# Side-chain replacements in an antibody Fv against a PemK/MazF family toxin

The target was a type II toxin-antitoxin system PemK/MazF family toxin from the Terrabacteria group.

Target sequence: MSDPIVVGDVVSARFPTQNPQGREQEGIRPALVIGVPQKLGIPRFPLIIVAPMTSDRNQIWAAASPTLYPQLATGEAGLPQNSIILLDQVRAIDSNRIVRYLGSLSSDRYRRIFNSLQTMLLP

Starting Fv, numbered sequentially along each chain: VH: QVQLVQSGAEVKKPGASVKVSCKASGYTLNVRIFEWVRQAPRQGLEWMGEINFYNGSVRLNQKFKDRVTMTRDTSTSTVYMELSSLRSEDTAVYYCARNSEVSPMAYWGQGTLVTVSS VL: DIVMTQTPLSLSVTPGQPASISCRSSQSVESIYGINYVYWYLHKPGQPPQLLIYEASNRASGVPDRFSGSGSGTDFTLKISRVEAEDVGVYYCMQIWTDLYTFGGGTKVEIK

Predicted complex (target, then binder):
């Protein structure tokens, strides 16, 4: 149960197909909650800000850029497999796309990932 | 133990509306997604849509988008499905179902027969 | 839209014998993590549907171990190792891979 949803939660979510197609991640996959808009006010829609994940199969591009593509172990936050967080795929999704709650990152783990996200976003 | 109790059977004329209620009760109510599914006579199951009980957000099967309204009442732990502009092909048993942590439609109501006849 | 095709449409089984029901999806319902978003329900006479199997192969709480699910991608199977009288009803597969949930047409299981 992911109610209420907070930053650091890991959920399975349905990522919609893009039209036209691009390189955005699609399908049902885990995602890290990195933003909860109601902390800033009264949102118009029940959106959340997430970073999607993919299964870690020792991809060379993830190892080459571990700050952009942090790695998580099986069981961490309820993940069923070793996983890669895709910080370049950060996006808003409607909370009704959440399929299930998997678990939550530790405060320390979330903070390290947040620091990487901050680096990407700061001027 | 989760229980879903639906409102009773209804007979309606074409063009009317019906509102079916589904009251959730039990030891611990993990109030989340409620699904609505119908089954016409001699037919299979058809998903109509869902409502998030926490925030009221609705997803609908586009087939029904113009005719279905789903709402909830947090004070009574009740969800509602209203189908308008009824036709004879809307004669069916209407089920509510609640998701679990691992599966959609893990717990089902007893069903509500809606008969549309002139 | 994903079409779920069940076979057979009906099945007559001697008590104590196995039964096997096939469900095929018109496109893959398997995630990059290898999770298959297929669910099996049993609709017994006079009762609401009940969940049997979630995510293709996991038994729901309270479901006897004579029920098992298997398959991946587009091909899925529900097996009952020893059919009992209480297993009579219509079995449905269902997918949630897309945002339009769809059920198979159903497989009626009866005792002969």
């Amino acid at each position: 149960m992911s109610d209420p949803i907070v930053v650091g939660d890991v959920v399975s979510a349905r990522f919609p197909t893009q039209n036209p197609q691009g390189r955005e991640q699609e399908g049902i996959r885990p995602a890290l909650v990195i933003g909860v808009p109601q902390k800033l006010g009264i949102p118009r829609f029940p959106l959340i800000i997430v970073a999607p994940m993919t299964s870690d199969r020792n991809q060379i591009w993830a190892a080459a850029s571990p700050t952009l593509y942090p790695q998580l172990a099986t069981g961490e936050a309820g993940l069923p497999q070793n996983s890669i967080i895709l910080l370049d795929q950060v996006r808003a999704i409607d909370s009704n796309r959440i399929v299930r709650y998997l678990g939550s990152l530790s405060s320390d783990r979330y903070r390290r990932i947040f620091n990487s996200l901050q680096t990407m976003l700061l001027p | 133990q989760v229980q879903l109790v639906q409102s009773g059977a209804e007979v309606k004329k074409p063009g009317a509306s019906v509102k079916v209620s589904c009251k959730a009760s039990g030891y611990t109510l993990n109030v989340r997604i409620f699904e609505w599914v119908r089954q016409a006579p001699r037919q299979g199951l058809e998903w109509m849509g869902e409502i998030n009980f926490y925030n009221g957000s609705v997803r609908l099967n586009q087939k029904f988008k113009d005719r279905v309204t789903m709402t909830r009442d947090t004070s009574t732990s009740t969800v509602y499905m209203e189908l308008s502009s009824l036709r004879s092909e809307d004669t069916a048993v209407y089920y509510c179902a609640r998701n679990s942590e691992v599966s959609p439609m893990a717990y089902w109501g007893q069903g509500t027969l809606v008969t549309v006849s002139s | 839209d994903i079409v779920m095709t069940q076979t057979p449409l009906s099945l007559s089984v001697t008590p104590g014998q196995p039964a096997s029901i096939s469900c095929r999806s018109s496109q893959s319902v398997e995630s990059i993590y290898g999770i298959n978003y297929v669910y099996w329900y049993l609709h017994k006479p006079g009762q609401p549907p009940q969940l049997l199997i979630y995510e293709a192969s996991n038994r729901a709480s309270g479901v006897p171990d004579r029920f098992s699910g298997s398959g991946s991608g587009t091909d899925f199977t529900l097996k009952i190792s020893r059919v009992e009288a209480e297993d009579v009803g219509v079995y449905y597969c269902m997918q949630i891979w897309t945002d339009l949930y769809t059920f198979g047409g159903g497989t009626k299981v009866e005792i002969k």

All structures and effects on binding described here were computed from a predictive model of the interface, not measured.

## VH Asn30Phe/Glu50Asn

The first design, VH Asn30Phe/Glu50Asn, was predicted to be deleterious relative to the starting baseline. In CDR-H1, Asn30 had only grazed target Met1, whereas the phenylalanine lay against target Met1 and Tyr101. In CDR-H2, Asn50 turned a marginal contact with target Asn96 into a hydrogen bond. These apparent gains did not explain the result, and neither replacement could be blamed individually.

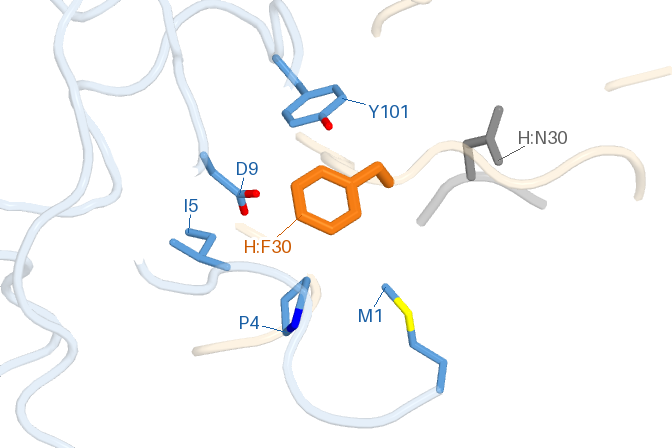
VH Asn30Phe near target Met1, Asp9 and Tyr101, with the old binder laid onto the new pose, the old side chain gray, the new one orange and target residues blue. The close-ups each come from a single predicted structure, whose polar contacts are dashed; the text follows the consensus of the predictions, so the two can differ.

## VH Arg59Asn/VL Asp99Tyr

The calculation strongly disfavored VH Arg59Asn/VL Asp99Tyr. Arg59 in CDR-H2 had rested on target Asn96, close to the like charge of target Arg14, which Asp99 in CDR-L3 touched lightly. Removing that repulsion might have seemed helpful, but the design could not be placed reliably on the target, leaving no new contacts to interpret.

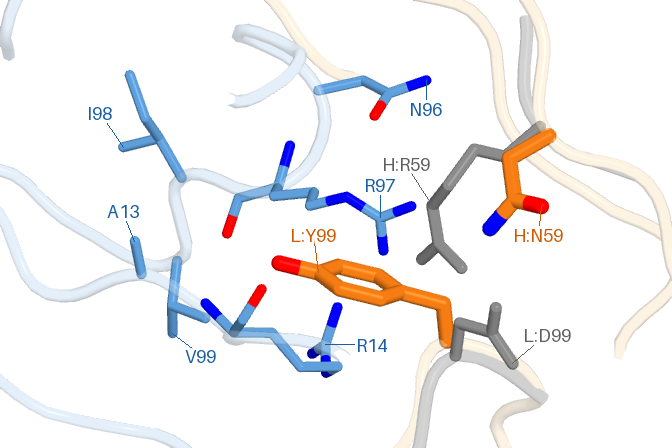
VH Arg59Asn/VL Asp99Tyr laid onto the earlier design's pose, beside target Arg14 and Asn96.

## VH Asn30Lys/VL Ile32Asp

VH Asn30Lys/VL Ile32Asp was predicted to be beneficial and became the baseline. Unlike the short asparagine, VH Lys30 formed a salt bridge with target Asp9, hydrogen-bonded to the backbone of target Pro4 and lay along target Asp3, Ile5 and Tyr101. In CDR-L1, Asp32 gave up the isoleucine's packing against target Arg57, kept the backbone hydrogen bond to it and added a salt bridge with target Arg29.

Elsewhere, VH Val31 settled against target Ile98, Arg100 and Tyr101, while VH Val102 lost its packing with target Arg100 and VL Tyr33 its hydrogen bond to target Thr54. Charge complementarity probably drove the gain, although the share of each replacement was unresolved.

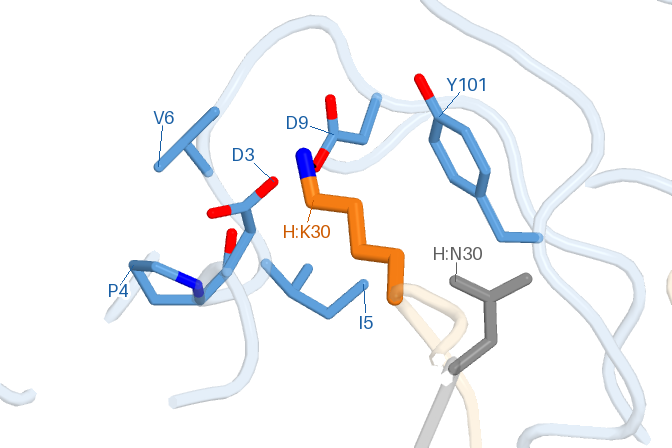
VH Asn30Lys with target Pro4, Asp9 and Tyr101, the old binder superimposed on the new pose.

## VL Tyr37Phe

The single replacement VL Tyr37Phe was favored by the calculation and carried forward. Either ring at this CDR-L1 position rested against target Ile28, and VL Tyr33 regained its hydrogen bond to the backbone of target Thr54. An aliphatic partner offers a hydroxyl nothing to bond with, which may explain the preference for phenylalanine.

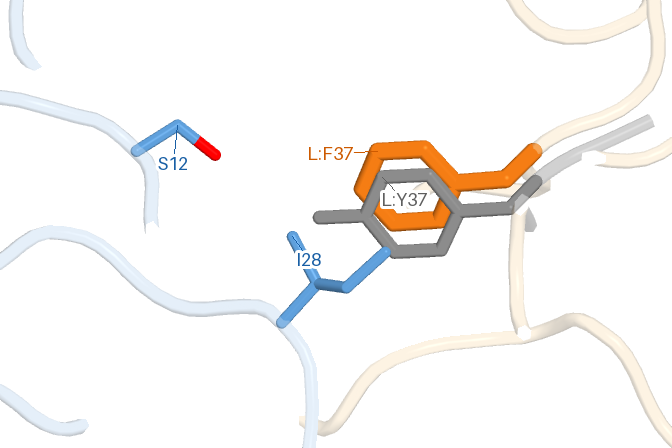
VL Tyr37Phe beside target Ser12 and Ile28.

## VH Lys30Asn/VL Asp32Ser

Together, VH Lys30Asn/VL Asp32Ser were predicted to be severely damaging. The neutral side chains could not reproduce the baseline's salt bridges to target Asp9 and Arg29, and no dependable model of the complex emerged. This supported the importance of the charged pair without showing which member mattered more.

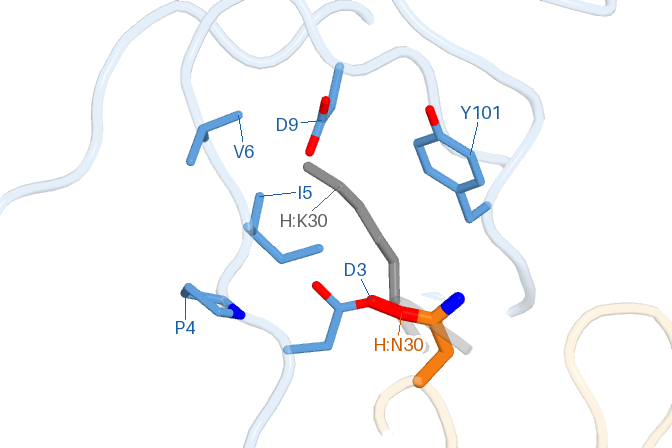
VH Lys30Asn with target Asp3, Pro4, Asp9 and Tyr101.

## VL Tyr33Phe/Thr98Ile

VL Tyr33Phe/Thr98Ile was disfavored by the calculation. In CDR-L1, Tyr33 had nestled among target Pro30, Thr54, Ser55, Pro80 and Gln81, hydrogen-bonding to target Ser83 and the Thr54 backbone. Phenylalanine occupied much the same site without those bonds. In CDR-L3, the backbone hydrogen bond from Thr98 to target Arg14 gave way to a glancing contact. Lost polar interactions at either site could have accounted for the decline.

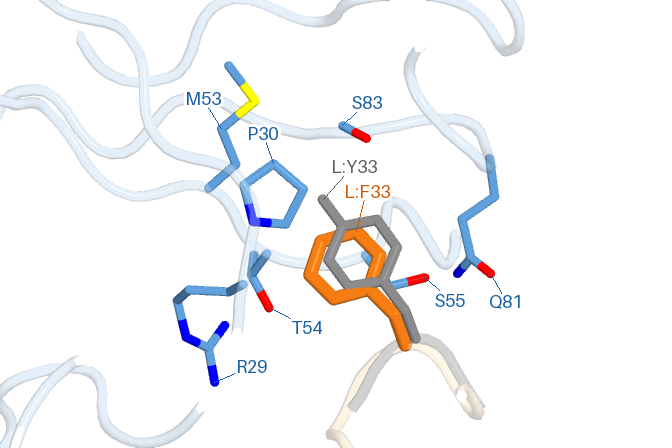
VL Tyr33Phe among target Pro30, Thr54, Gln81 and Ser83.

## VH Val31Phe/VL Val38Leu

The prediction for VH Val31Phe/VL Val38Leu was neutral, so the baseline stood. In CDR-H1, Phe31 kept the valine's contacts with target Ile98 and Arg100 but exchanged target Tyr101 for Val99. Neither residue at VL position 38, in CDR-L1, engaged the target consistently. The added bulk appeared to redistribute packing without improving it.

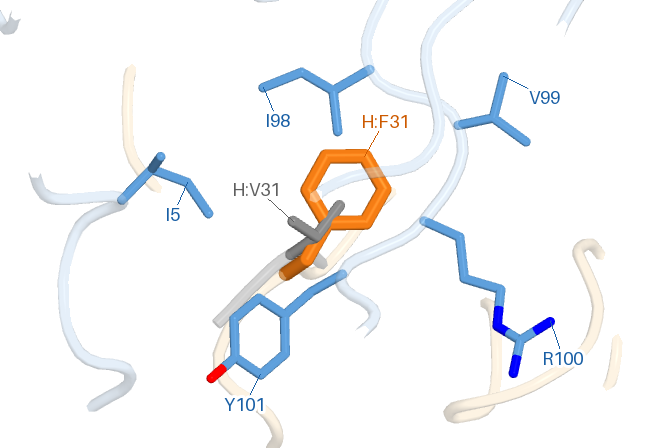
VH Val31Phe beside target Ile98, Val99, Arg100 and Tyr101.

## VH Leu29Tyr/Ser57Arg

A strongly deleterious effect was predicted for VH Leu29Tyr/Ser57Arg. Leu29 in CDR-H1 had made no persistent target contact, whereas tyrosine lay against target Tyr101 and hydrogen-bonded to its backbone. In CDR-H2, Ser57 had only skimmed the surface, while arginine met target Pro46 and Asn96 and formed a salt bridge with target Asp94. These new contacts left the penalty unexplained, although a disturbance within either antibody loop was possible.

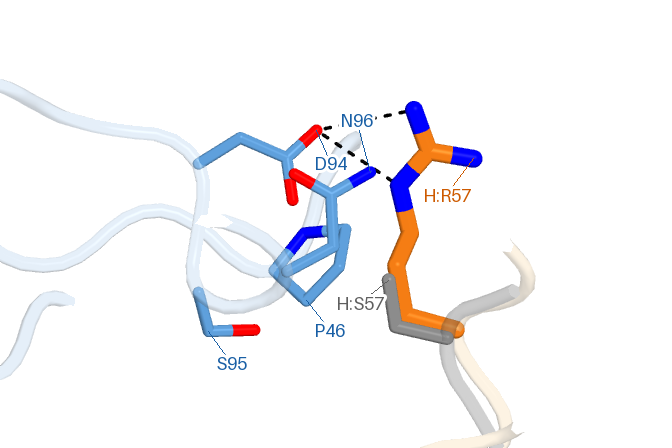
VH Ser57Arg with target Pro46, Asp94, Ser95 and Asn96.

## VH Leu29Gly

VH Leu29Gly was predicted to be damaging. The leucine had no steady target contact to lose, and glycine merely brushed target Ser2 and Asp3. Across the interface, VL Tyr33 lost its hydrogen bond to target Thr54. A hydrophobic residue at this position often anchors CDR-H1 within its own domain, so glycine may have loosened the loop carrying VH Lys30.

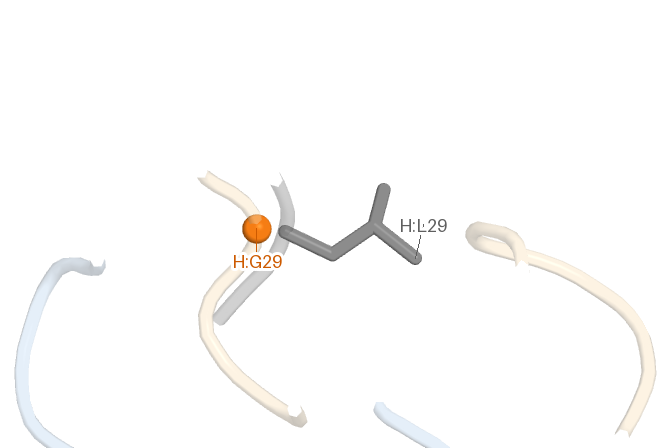
VH Leu29Gly, with no target residue near enough to be drawn.

## VH Tyr54His

VH Tyr54His was predicted to be tolerated, without a gain, and was not retained. Histidine rested against target Pro4 as tyrosine had, suggesting that either flat ring could serve at this CDR-H2 position.

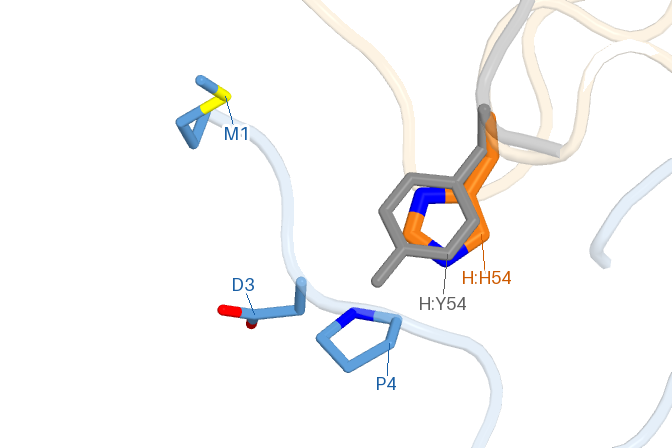
VH Tyr54His near target Met1, Asp3 and Pro4.

## VH Leu29Asn

The calculation heavily disfavored VH Leu29Asn. Asparagine made only a faint contact with target Ser2, where leucine had made no lasting one. VH Ile33 gained packing against target Val99, and VL Tyr33 again lost its bond to target Thr54. These small shifts hardly explained so large an effect. A structural role for leucine, poorly filled by a polar side chain, would also fit the glycine and tyrosine designs.

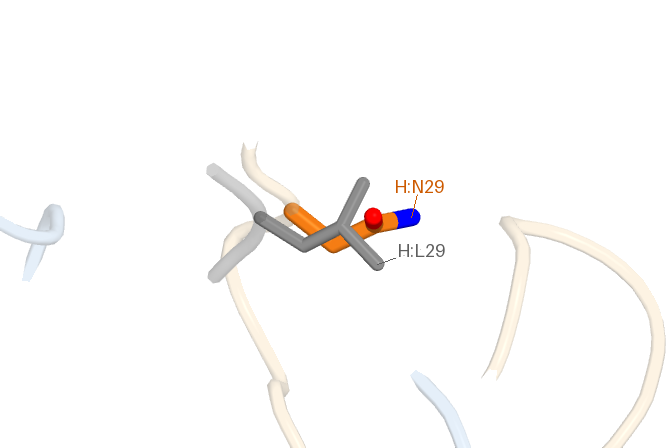
VH Leu29Asn, with no target residue within drawing range.

## VH Asn55Phe

VH Asn55Phe was predicted to be advantageous and joined the baseline. Asn55 in CDR-H2 had hydrogen-bonded to target Ser95. The phenyl ring instead packed against that serine and a nonpolar patch formed by target Ile5, Pro46, Ile48 and Ile98. Nearby, VH Ser57 gained hydrogen bonds to target Ser95 and the backbone of target Asn96, and VH Ile33 met target Val99. The benefit plausibly came from covering hydrophobic surface while a neighbor took over the polar role.

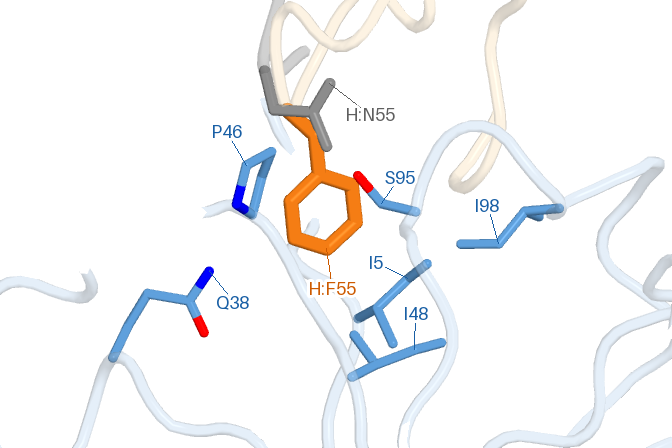
VH Asn55Phe among target Ile5, Pro46, Ile48, Ser95 and Ile98.

## VH Val58His

VH Val58His was predicted to be neutral, and valine was kept. Both residues at this CDR-H2 position hydrogen-bonded to target Asn96 through their backbone, which probably made the side chain's identity unimportant.

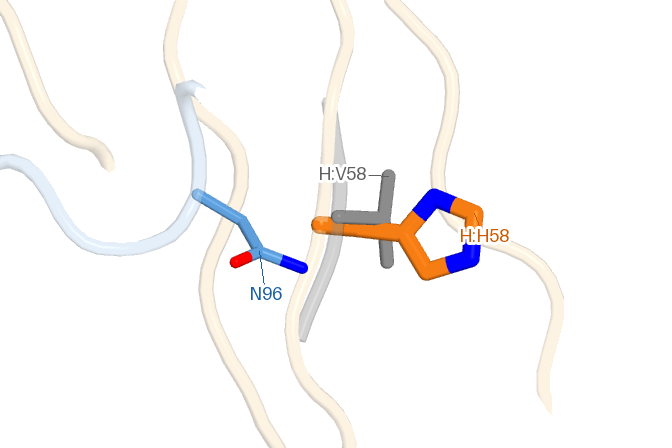
VH Val58His beside target Asn96.

## VH Ser100Asp

The calculation was indifferent to VH Ser100Asp, leaving the baseline unchanged. Neither residue at this CDR-H3 position held a contact with the target, so the added charge apparently found no partner there.

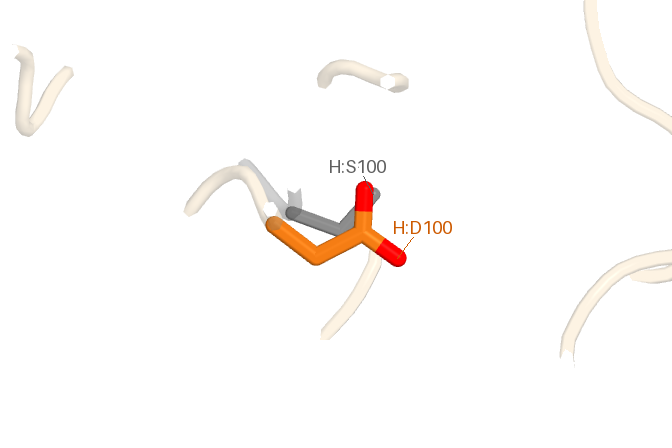
VH Ser100Asp, with no target residue close enough to appear.

## The resulting design and the target's preferences

The best design overall carried VH Asn30Lys/Asn55Phe and VL Ile32Asp/Tyr37Phe. The calculation strongly favored it over the start, and its interface was modelled with confidence.

Final Fv: VH: QVQLVQSGAEVKKPGASVKVSCKASGYTLKVRIFEWVRQAPRQGLEWMGEINFYFGSVRLNQKFKDRVTMTRDTSTSTVYMELSSLRSEDTAVYYCARNSEVSPMAYWGQGTLVTVSS VL: DIVMTQTPLSLSVTPGQPASISCRSSQSVESDYGINFVYWYLHKPGQPPQLLIYEASNRASGVPDRFSGSGSGTDFTLKISRVEAEDVGVYYCMQIWTDLYTFGGGTKVEIK

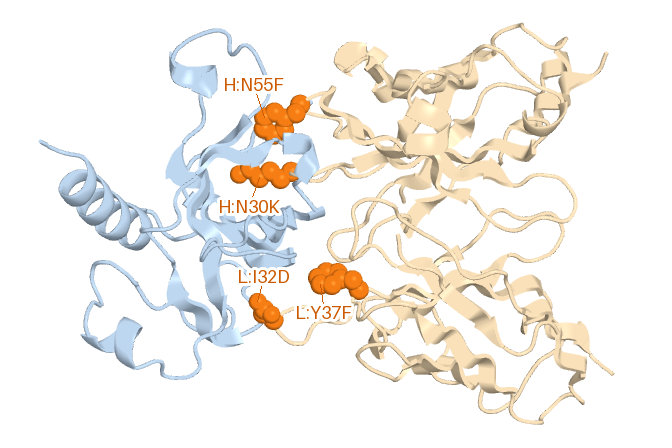
The whole final complex, with the target pale blue, the binder pale orange and side chains that differ from the start as orange spheres.

The predictions favored complementary charges, with VH Lys30 facing target Asp9 and VL Asp32 facing target Arg29. Nonpolar surfaces were better served by phenylalanine, at VH position 55 against the patch around target Ile48 and at VL position 37 against target Ile28. The site beside target Thr54 and Ser83 appeared to suit a ring with a hydroxyl, as in VL Tyr33. The modelled interface also included a salt bridge from VL Glu55 to target Arg100 and backbone hydrogen bonds from VL Ile96, Trp97 and Thr98 to target Arg14.

The replacements tried at VH positions 31, 54, 58 and 100 and VL position 38 made little predicted difference. The calculation argued against neutralizing VH Lys30 and VL Asp32 together, removing the hydrogen bonds of VL Tyr33 and Thr98, and introducing VH Arg59Asn/VL Asp99Tyr or VH Asn30Phe/Glu50Asn. It also disfavored every design that replaced VH Leu29, even though that residue had no steady contact with the target.